# Editing a helical minibinder against GrpE

The target is protein GrpE from an unclassified Candidatus Omnitrophota organism.

Target sequence: MAEDKKVNIPESELNVLKEKAARVDESLDKMLRLQADYENRKKRQEREKLDFLKFANENLITKLLRVMDDFERAIDSAKNSSDAKVLLEGLEMVRHDFKDIMEENGLKVIDPNGQPFDPDKHEAIEHIEDDGHPANTVLEVMRRGYELNGKILRPAAVKVSKKKEENKSEEEI

Starting sequence of the 64-residue binder: NDELRNIRESLEIMIEILEEMIEENEERAEAGDEEARRNIRQLRRLLRRARKVKAQVEEQLASQ

A model of the two together, with the target as the first chain:
């Protein structure tokens, strides 16, 4: 066992030892950061798994979207009836409260009027000649789409623009 | 009045689905999931409101 004797080491050898010690410290710091990153990723994945369990209600939410469409049609039909005014206000409050609850749980409306057509979120049901907009612009939203926590539940049904054709394919014959 | 009957029917469907959603959240809420407890409170408020509107629809149908 070494006593309190000093060890004579060439300066070059001492510098190598100091450099190796600094590398060990650096590697330990790296490992601690990686471990912290791993634990943060694990916590995030567990939270995402819990959010996915909310998708267990996805089929029920999809059925409710159709009920919401029915409410909107009924409200629009009854707007000019004085006999229905109190009922209309009550129905609108139910619709609004449901929308608010679903938005707090990650529901987002897809209502892309005036935006470029996006085949991932929109379904084109008709193309309309329109030189007033760039090609493939959403001109009208026929039915709103919805996405829940990044998943498309229902694409928006839209009409999109196309440019007028100048009969170019028939010119040559 | 076919429109009022359609609204009542849609409210009945909504009420059944809300009751099912509440039931599905109850296990998570009993396990301490705070978001599930919040969901149940919100869904119960909506359920009470939907039942009130359904009662108004039924009252209006009976007056015809």
């Amino acid at each position: 066992m070494a006593e309190d004797k000093k060890v004579n080491i060439p300066e070059s050898e001492l510098n190598v030892l100091k450099e190796k010690a600094a590398r060990v410290d650096e590697s330990l710091d790296k490992m601690l950061r990686l471990q912290a990153d791993y634990e943060n990723r694990k916590k995030r994945q567990e939270r995402e798994k819990l959010d996915f369990l909310k998708f267990a209600n996805e089929n029920l939410i999809t059925k409710l979207l159709r009920v919401m469409d029915d409410f909107e049609r009924a409200i629009d039909s009854a707007k000019n009836s004085s006999d229905a005014k109190v009922l209309l206000e009550g129905l609108e409050m139910v619709r609004h409260d449901f929308k608010d609850i679903m938005e707090e749980n990650g529901l987002k409306v897809i209502d892309p009027n005036g935006q470029p057509f996006d085949p991932d979120k929109h379904e084109a049901i008709e193309h309309i000649e329109d030189d007033g907009h760039p090609a493939n612009t959403v001109l009208e939203v026929m039915r709103r789409g919805y996405e829940l926590n990044g998943k498309i539940l229902r694409p928006a049904a839209v009409k999109v623009s196309k440019k007028k054709e100048e009969n170019k394919s028939e010119e040559e014959i | 009045n076919d429109e009022l009957r359609n609204i009542r029917e849609s409210l009945e469907i909504m009420i059944e689905i809300l009751e099912e959603m509440i039931e599905e959240n109850e296990e998570r809420a009993e396990a301490g999931d705070e978001e599930a407890r919040r969901n149940i409170r919100q869904l119960r408020r909506l359920l009470r409101r939907a039942r009130k509107v359904k009662a108004q629809v039924e009252e209006q149908l009976a007056s015809q």

Every structure and every binding outcome described here is a computational prediction, not an experimental measurement.

Round 1. The starting design is the first parent, meaning the best design so far, and its edits are L to Y at position 43 and R to M at position 49. Binder L43 grazes target I101, while binder R49 forms a salt bridge with target D97. The variant ranks worse and is set aside. It cannot be placed reliably on the target, so its contacts are unknown. Losing the charge that pairs with D97 is a plausible cost, although the edits are not tested separately.

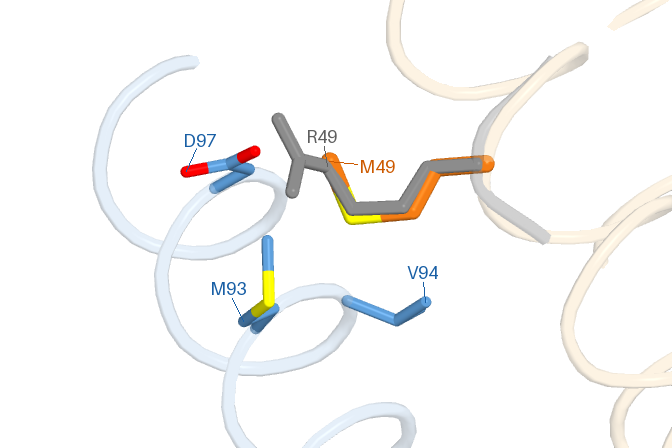
R to M at binder position 49 beside target M93, V94 and D97, with the old side chain in gray, the new one in orange and target residues in blue. Each close-up shows one of several predicted models, with close polar atoms joined by dashes; the discussion ignores those that don't recur across predictions.

Round 2. The edits are I to L at position 17, M to F at position 21 and L to I at position 46. Binder I17 and M21 share target L60 and L64, with I17 also reaching target K63, and binder L46 rests on target V94, F98 and I101. The calculation disfavors this combination, and the parent stays. No dependable complex emerges. Since all the replacements are hydrophobic, the difficulty may lie in side-chain shape.

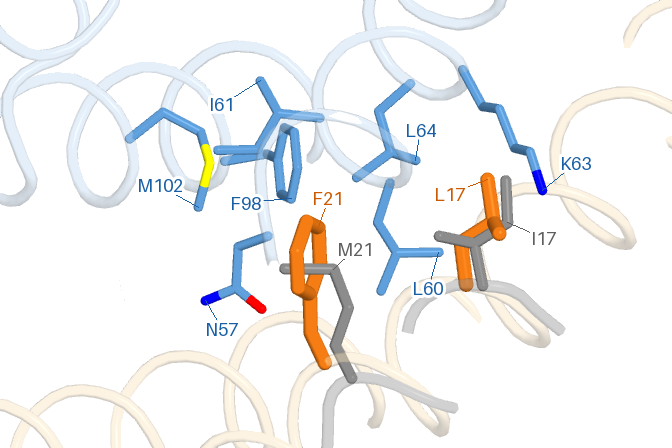
M to F at position 21 and I to L at position 17, with target residues including L60, I61, K63 and L64.

Round 3. The binder's first helix receives S to P at position 10 and E to V at position 20, where the old residues touch target F71 and L60, respectively. This design scores below the parent and is dropped. Its binding geometry is uncertain. Proline lacks the backbone NH that a helix uses for hydrogen bonding, and valine is a weak helix former, so a destabilized helix is a reasonable guess.

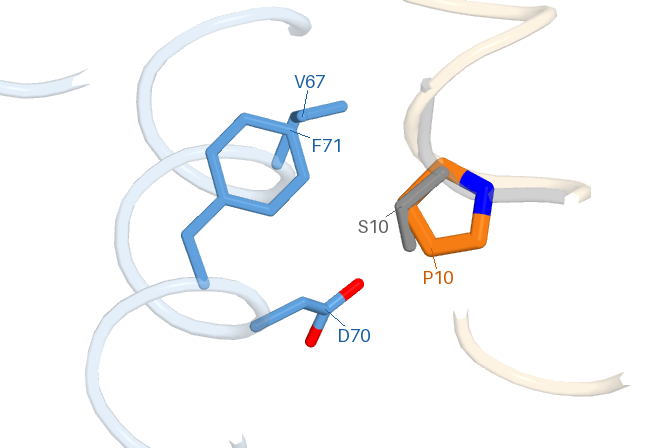
S to P at position 10, with the variant laid onto the parent's pose near target V67, D70 and F71.

Round 4. The second helix receives Q to W at position 42 and Q to N at position 56. Binder Q42 lies against target I101 and hydrogen-bonds to target E104, whereas binder Q56 only brushes target V86. Predicted affinity is lower, so neither edit is kept. W42 retains the I101 contact but loses the hydrogen bond, and N56 has no lasting partner. Glutamine may suit position 42 because it can both pack and hydrogen-bond where nonpolar and charged surfaces meet.

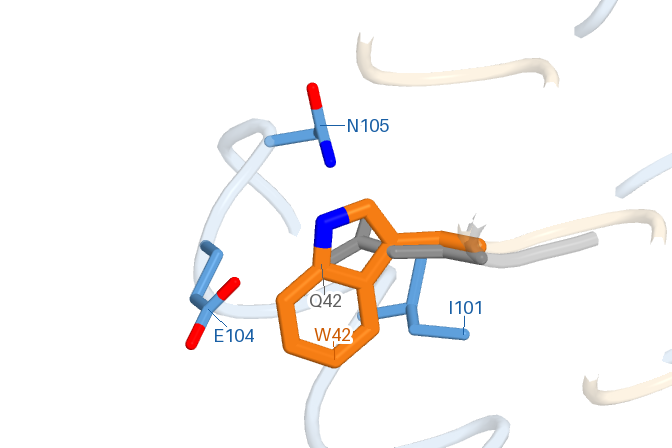
Q to W at position 42, with target I101, E104 and N105.

Round 5. This round combines N to S at position 1, E to R at position 20 and E to N at position 24. Binder N1 has no stable target contact, binder E20 leans on target L60, and binder E24 skims target A56, N57 and L60. The variant ranks about level with the parent, which is retained. S1 remains free, R20 still meets L60, and N24 hydrogen-bonds to target N57. An added hydrogen bond thus need not raise a design's rank.

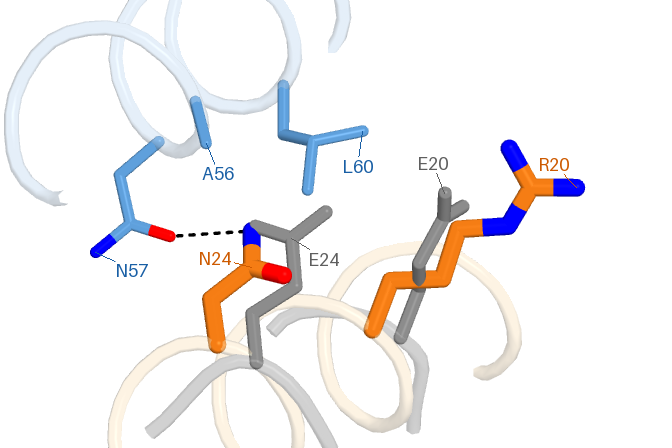
E to N at position 24 and E to R at position 20, with target A56, N57 and L60.

Round 6. The edits are S to A at position 10 and L to F at position 11, where both original residues sit against target F71. The result is a far poorer predicted binder and is discarded. No trustworthy arrangement is found for it. Alanine is usually comfortable in a helix, so suspicion falls on the bulky phenylalanine, which may crowd target F71.

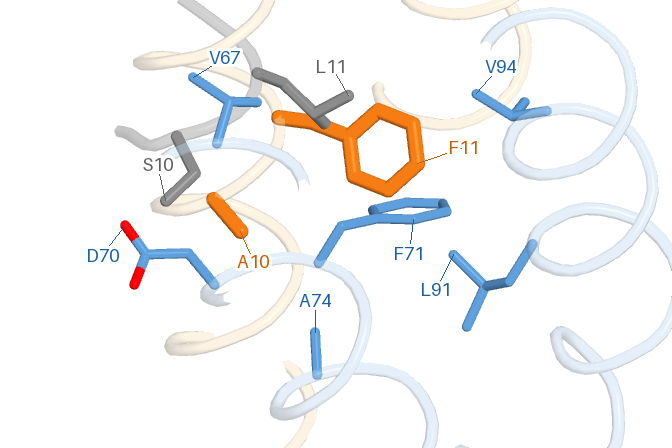
L to F at position 11 and S to A at position 10, with target residues including F71, L91 and V94.

Round 7. E to D at position 35 is paired with L to M at position 46. Binder E35 lies near the like charge of target D51, and binder L46 covers target V94, F98 and I101. The pair ranks worse, leaving the parent unchanged. The model is too uncertain to show new contacts. Aspartate keeps the negative charge, while flexible methionine may fill the hydrophobic patch less well than leucine, a reading consistent with round 2.

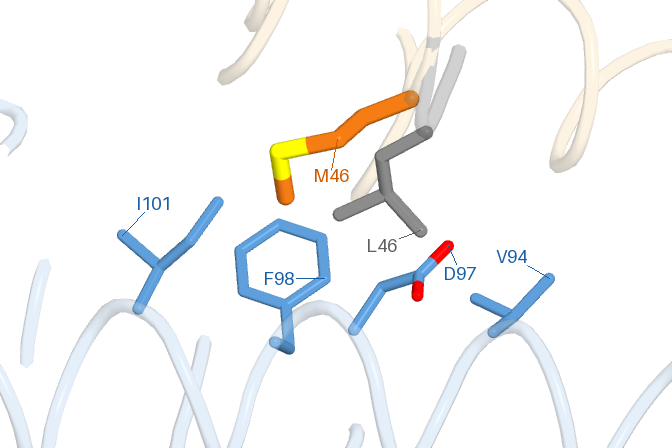
L to M at position 46, with target V94, D97, F98 and I101.

Round 8. L to F at position 11 now accompanies Q to T at position 60. Binder L11 contacts target F71, and binder Q60 hydrogen-bonds to the backbone of target D83. The variant is disfavored by the calculation and is not kept. Its placement is unresolved. Phenylalanine may again fit poorly, and threonine may be too short to reach the target backbone.

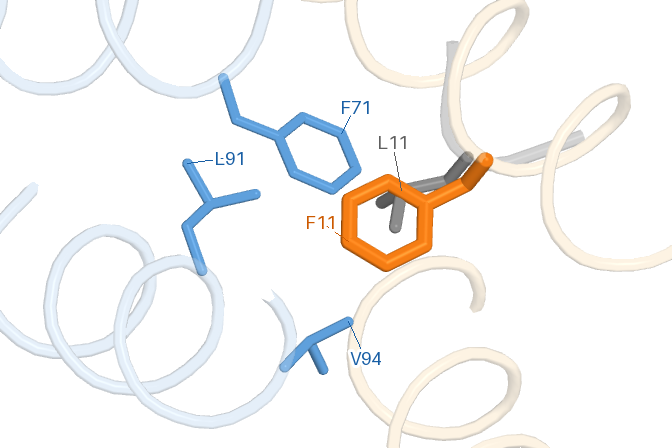
L to F at position 11, with target F71, L91 and V94.

Round 9. The edits are E to N at position 24, R to M at position 28 and N to R at position 39. Binder E24 lightly touches target A56, N57 and L60, binder R28 grazes target L53 and K54, and binder N39 hydrogen-bonds to target N105. This design ranks better and becomes the parent. N24 bonds to target N57 and meets target L53, M28 lies across target L50 and L53, and R39 rests against N105. Binder R38 and Q42 gain hydrogen bonds to N105, while binder M14 exchanges target F98 for M68. Because N24 brings no net gain with its companions in round 5, methionine covering the target leucines is an attractive explanation, but no edit is isolated.

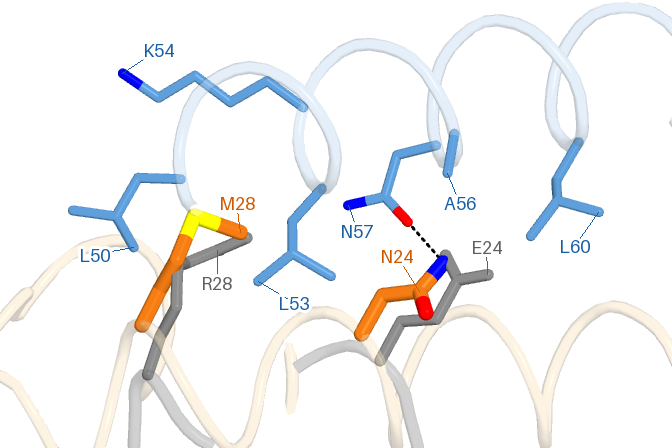
R to M at position 28 and E to N at position 24, with target residues including L50, L53 and N57.

Round 10. The new parent receives L to V at position 11 and R to F at position 49. Binder L11 here touches target F71 and L91, and binder R49 pairs with target D97. Predicted affinity is far lower, and both edits are dropped. The calculation settles on no clear binding mode. Valine has less reach than leucine and phenylalanine cannot form a salt bridge, so both helices may lose useful contacts.

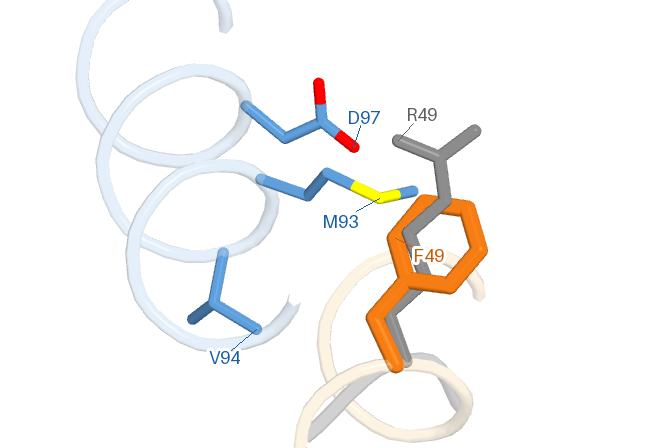
R to F at position 49, with target M93, V94 and D97.

Round 11. The edits are M to N at position 14 and L to Y at position 18. Binder M14 sits among target L64, M68, F71 and V94, while binder L18 just reaches L64. The variant scores below the parent and is set aside. It is modelled at a different site, where N14 touches target V24 and L28 and hydrogen-bonds to target D25, and Y18 lies against target L28 and bonds to its backbone. A short, polar asparagine probably suits the original hydrophobic cluster poorly.

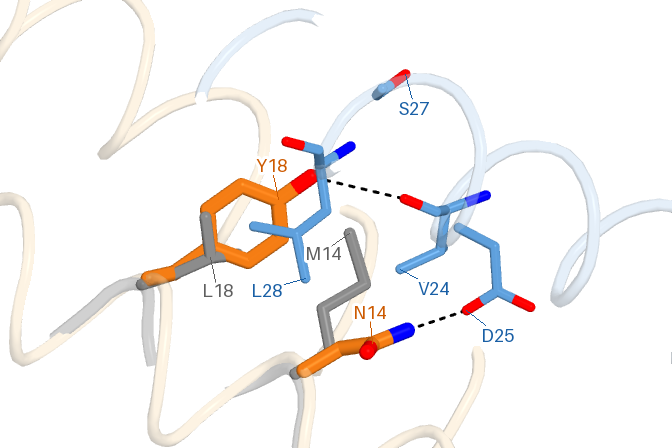
M to N at position 14 and L to Y at position 18, with the parent laid onto the new pose near target V24, D25, S27 and L28.

Round 12. M to L at position 21 comes with R to I at position 39. In the parent, M21 contacts target L60 and I61, and R39 contacts target N105. The calculation favors the variant, and both edits are carried forward. L21 keeps its predecessor's partners and adds target N57, while I39 still meets N105. Leucine may fit this surface with less loss of flexibility than methionine, but the small change in contacts does not establish which edit helps.

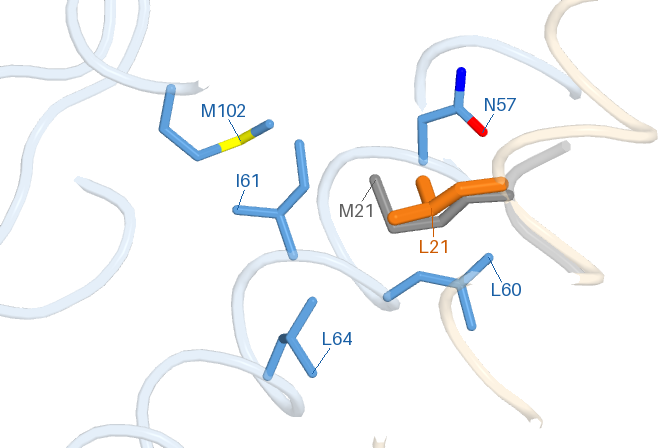
M to L at position 21, with target N57, L60, I61, L64 and M102.

Round 13. The edits are L to E at position 11 and L to E at position 21. The former leucine lies against target F71 and L91, the latter against target N57, L60 and I61. This design ranks far worse, so the leucines stay. Although no reliable structure is available, the likely penalty is that of stripping water from charged groups to press them against largely nonpolar surfaces.

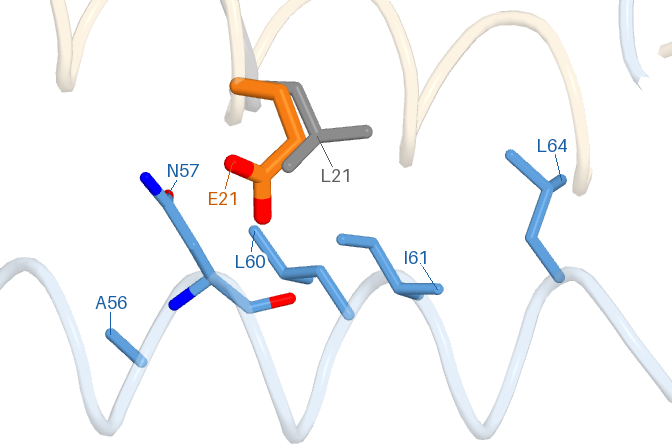
L to E at position 21, with the variant laid onto the parent's pose near target A56, N57, L60, I61 and L64.

Round 14. This round makes E to A at position 3, S to D at position 10 and L to I at position 18. Binder E3 hydrogen-bonds to target S77, binder S10 touches target F71, and binder L18 brushes target L64. The variant is a poorer predicted binder, and the parent stands. A3 and I18 hold no steady contacts, and binder L21 loses target I61. D10 meets target F71 and D70, so repulsion between the aspartates may compound those losses.

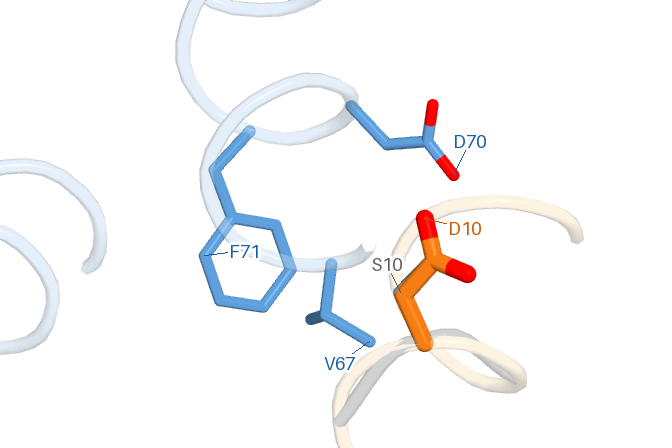
S to D at position 10, with target V67, D70 and F71.

Round 15. The edits are I to K at position 7, S to R at position 10 and A to W at position 31. Binder I7 touches target A74 and L91, binder S10 target F71, and binder A31 target L50. Predicted affinity is essentially unchanged, and the edits are not adopted. R10 keeps F71 and forms a salt bridge with target D70, and W31 spans target E46 and L50, but K7 retains only L91. Binder E3, I13 and V53 also lose target S77, V67 and L91, respectively. Gains and losses may roughly cancel.

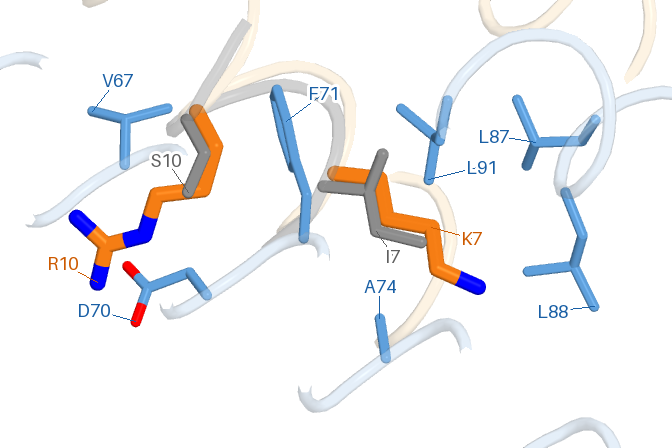
I to K at position 7 and S to R at position 10, with target residues including D70, F71, A74 and L91.

Round 16. S to L at position 10 is combined with L to Y at position 43. Binder S10 rests on target F71, and binder L43 makes only glancing contact with target M102. The variant scores above the parent and replaces it. L10 covers target D70 and F71, and Y43 lies against target I101 and M102. Binder E3 shifts its hydrogen bond from target S77 to S81, binder L4 gains target D83 and A84, and binder I7 loses target A74. The larger side chains plausibly fill spare room at the interface. Y43 also appears in round 1, which hints that losing R49 is the problem there, though the parents differ.

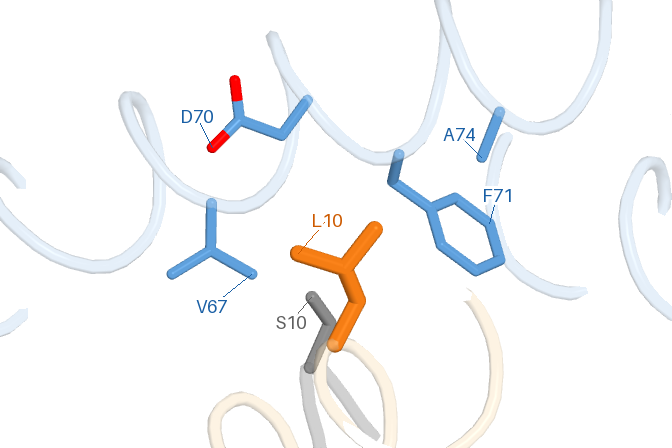
S to L at position 10, with target V67, D70, F71 and A74.

The design from round 16 is the best overall, ranking far better than the start and having a confidently predicted interface. It carries N24 and M28 from round 9, L21 and I39 from round 12, and L10 and Y43 from round 16.

Final sequence: NDELRNIRELLEIMIEILEELIENNEEMAEAGDEEARRIIRQYRRLLRRARKVKAQVEEQLASQ

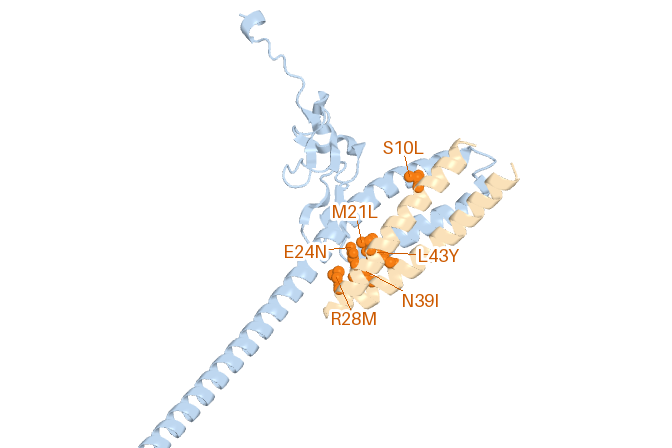
The whole final complex, with the target in pale blue, the binder in pale orange and side chains that differ from the start as orange spheres.

Against this target, the predictions favor two helices presenting a long, mostly aliphatic face. On the first, binder L10, L11 and M14 gather around target F71, binder I17 and L21 cover the region around target L60, and binder M28 reaches target L50 and L53. On the second, binder L46 sits on target V94, F98 and I101, and position 43 accommodates a tyrosine against target I101 and M102. Polar partners complete the favored interface: binder N24 with target N57, binder Q42 with target E104 and N105, binder R49 with target D97, and binder Q60 with the backbone of target D83.

Because the edits come in groups, preferences at single positions remain inferences. The predictions disfavor designs that put charged or short polar residues at binder positions 11, 14 or 21, proline or aspartate at position 10, or nonpolar residues in place of Q42 or R49. Hydrophobicity alone appears insufficient, since designs with phenylalanine or valine at 11, phenylalanine at 21, or isoleucine or methionine at 46 all rank worse. The favored designs keep binder L11, M14 and L46, preserve the salt bridge to target D97, and extend packing where contact is sparse.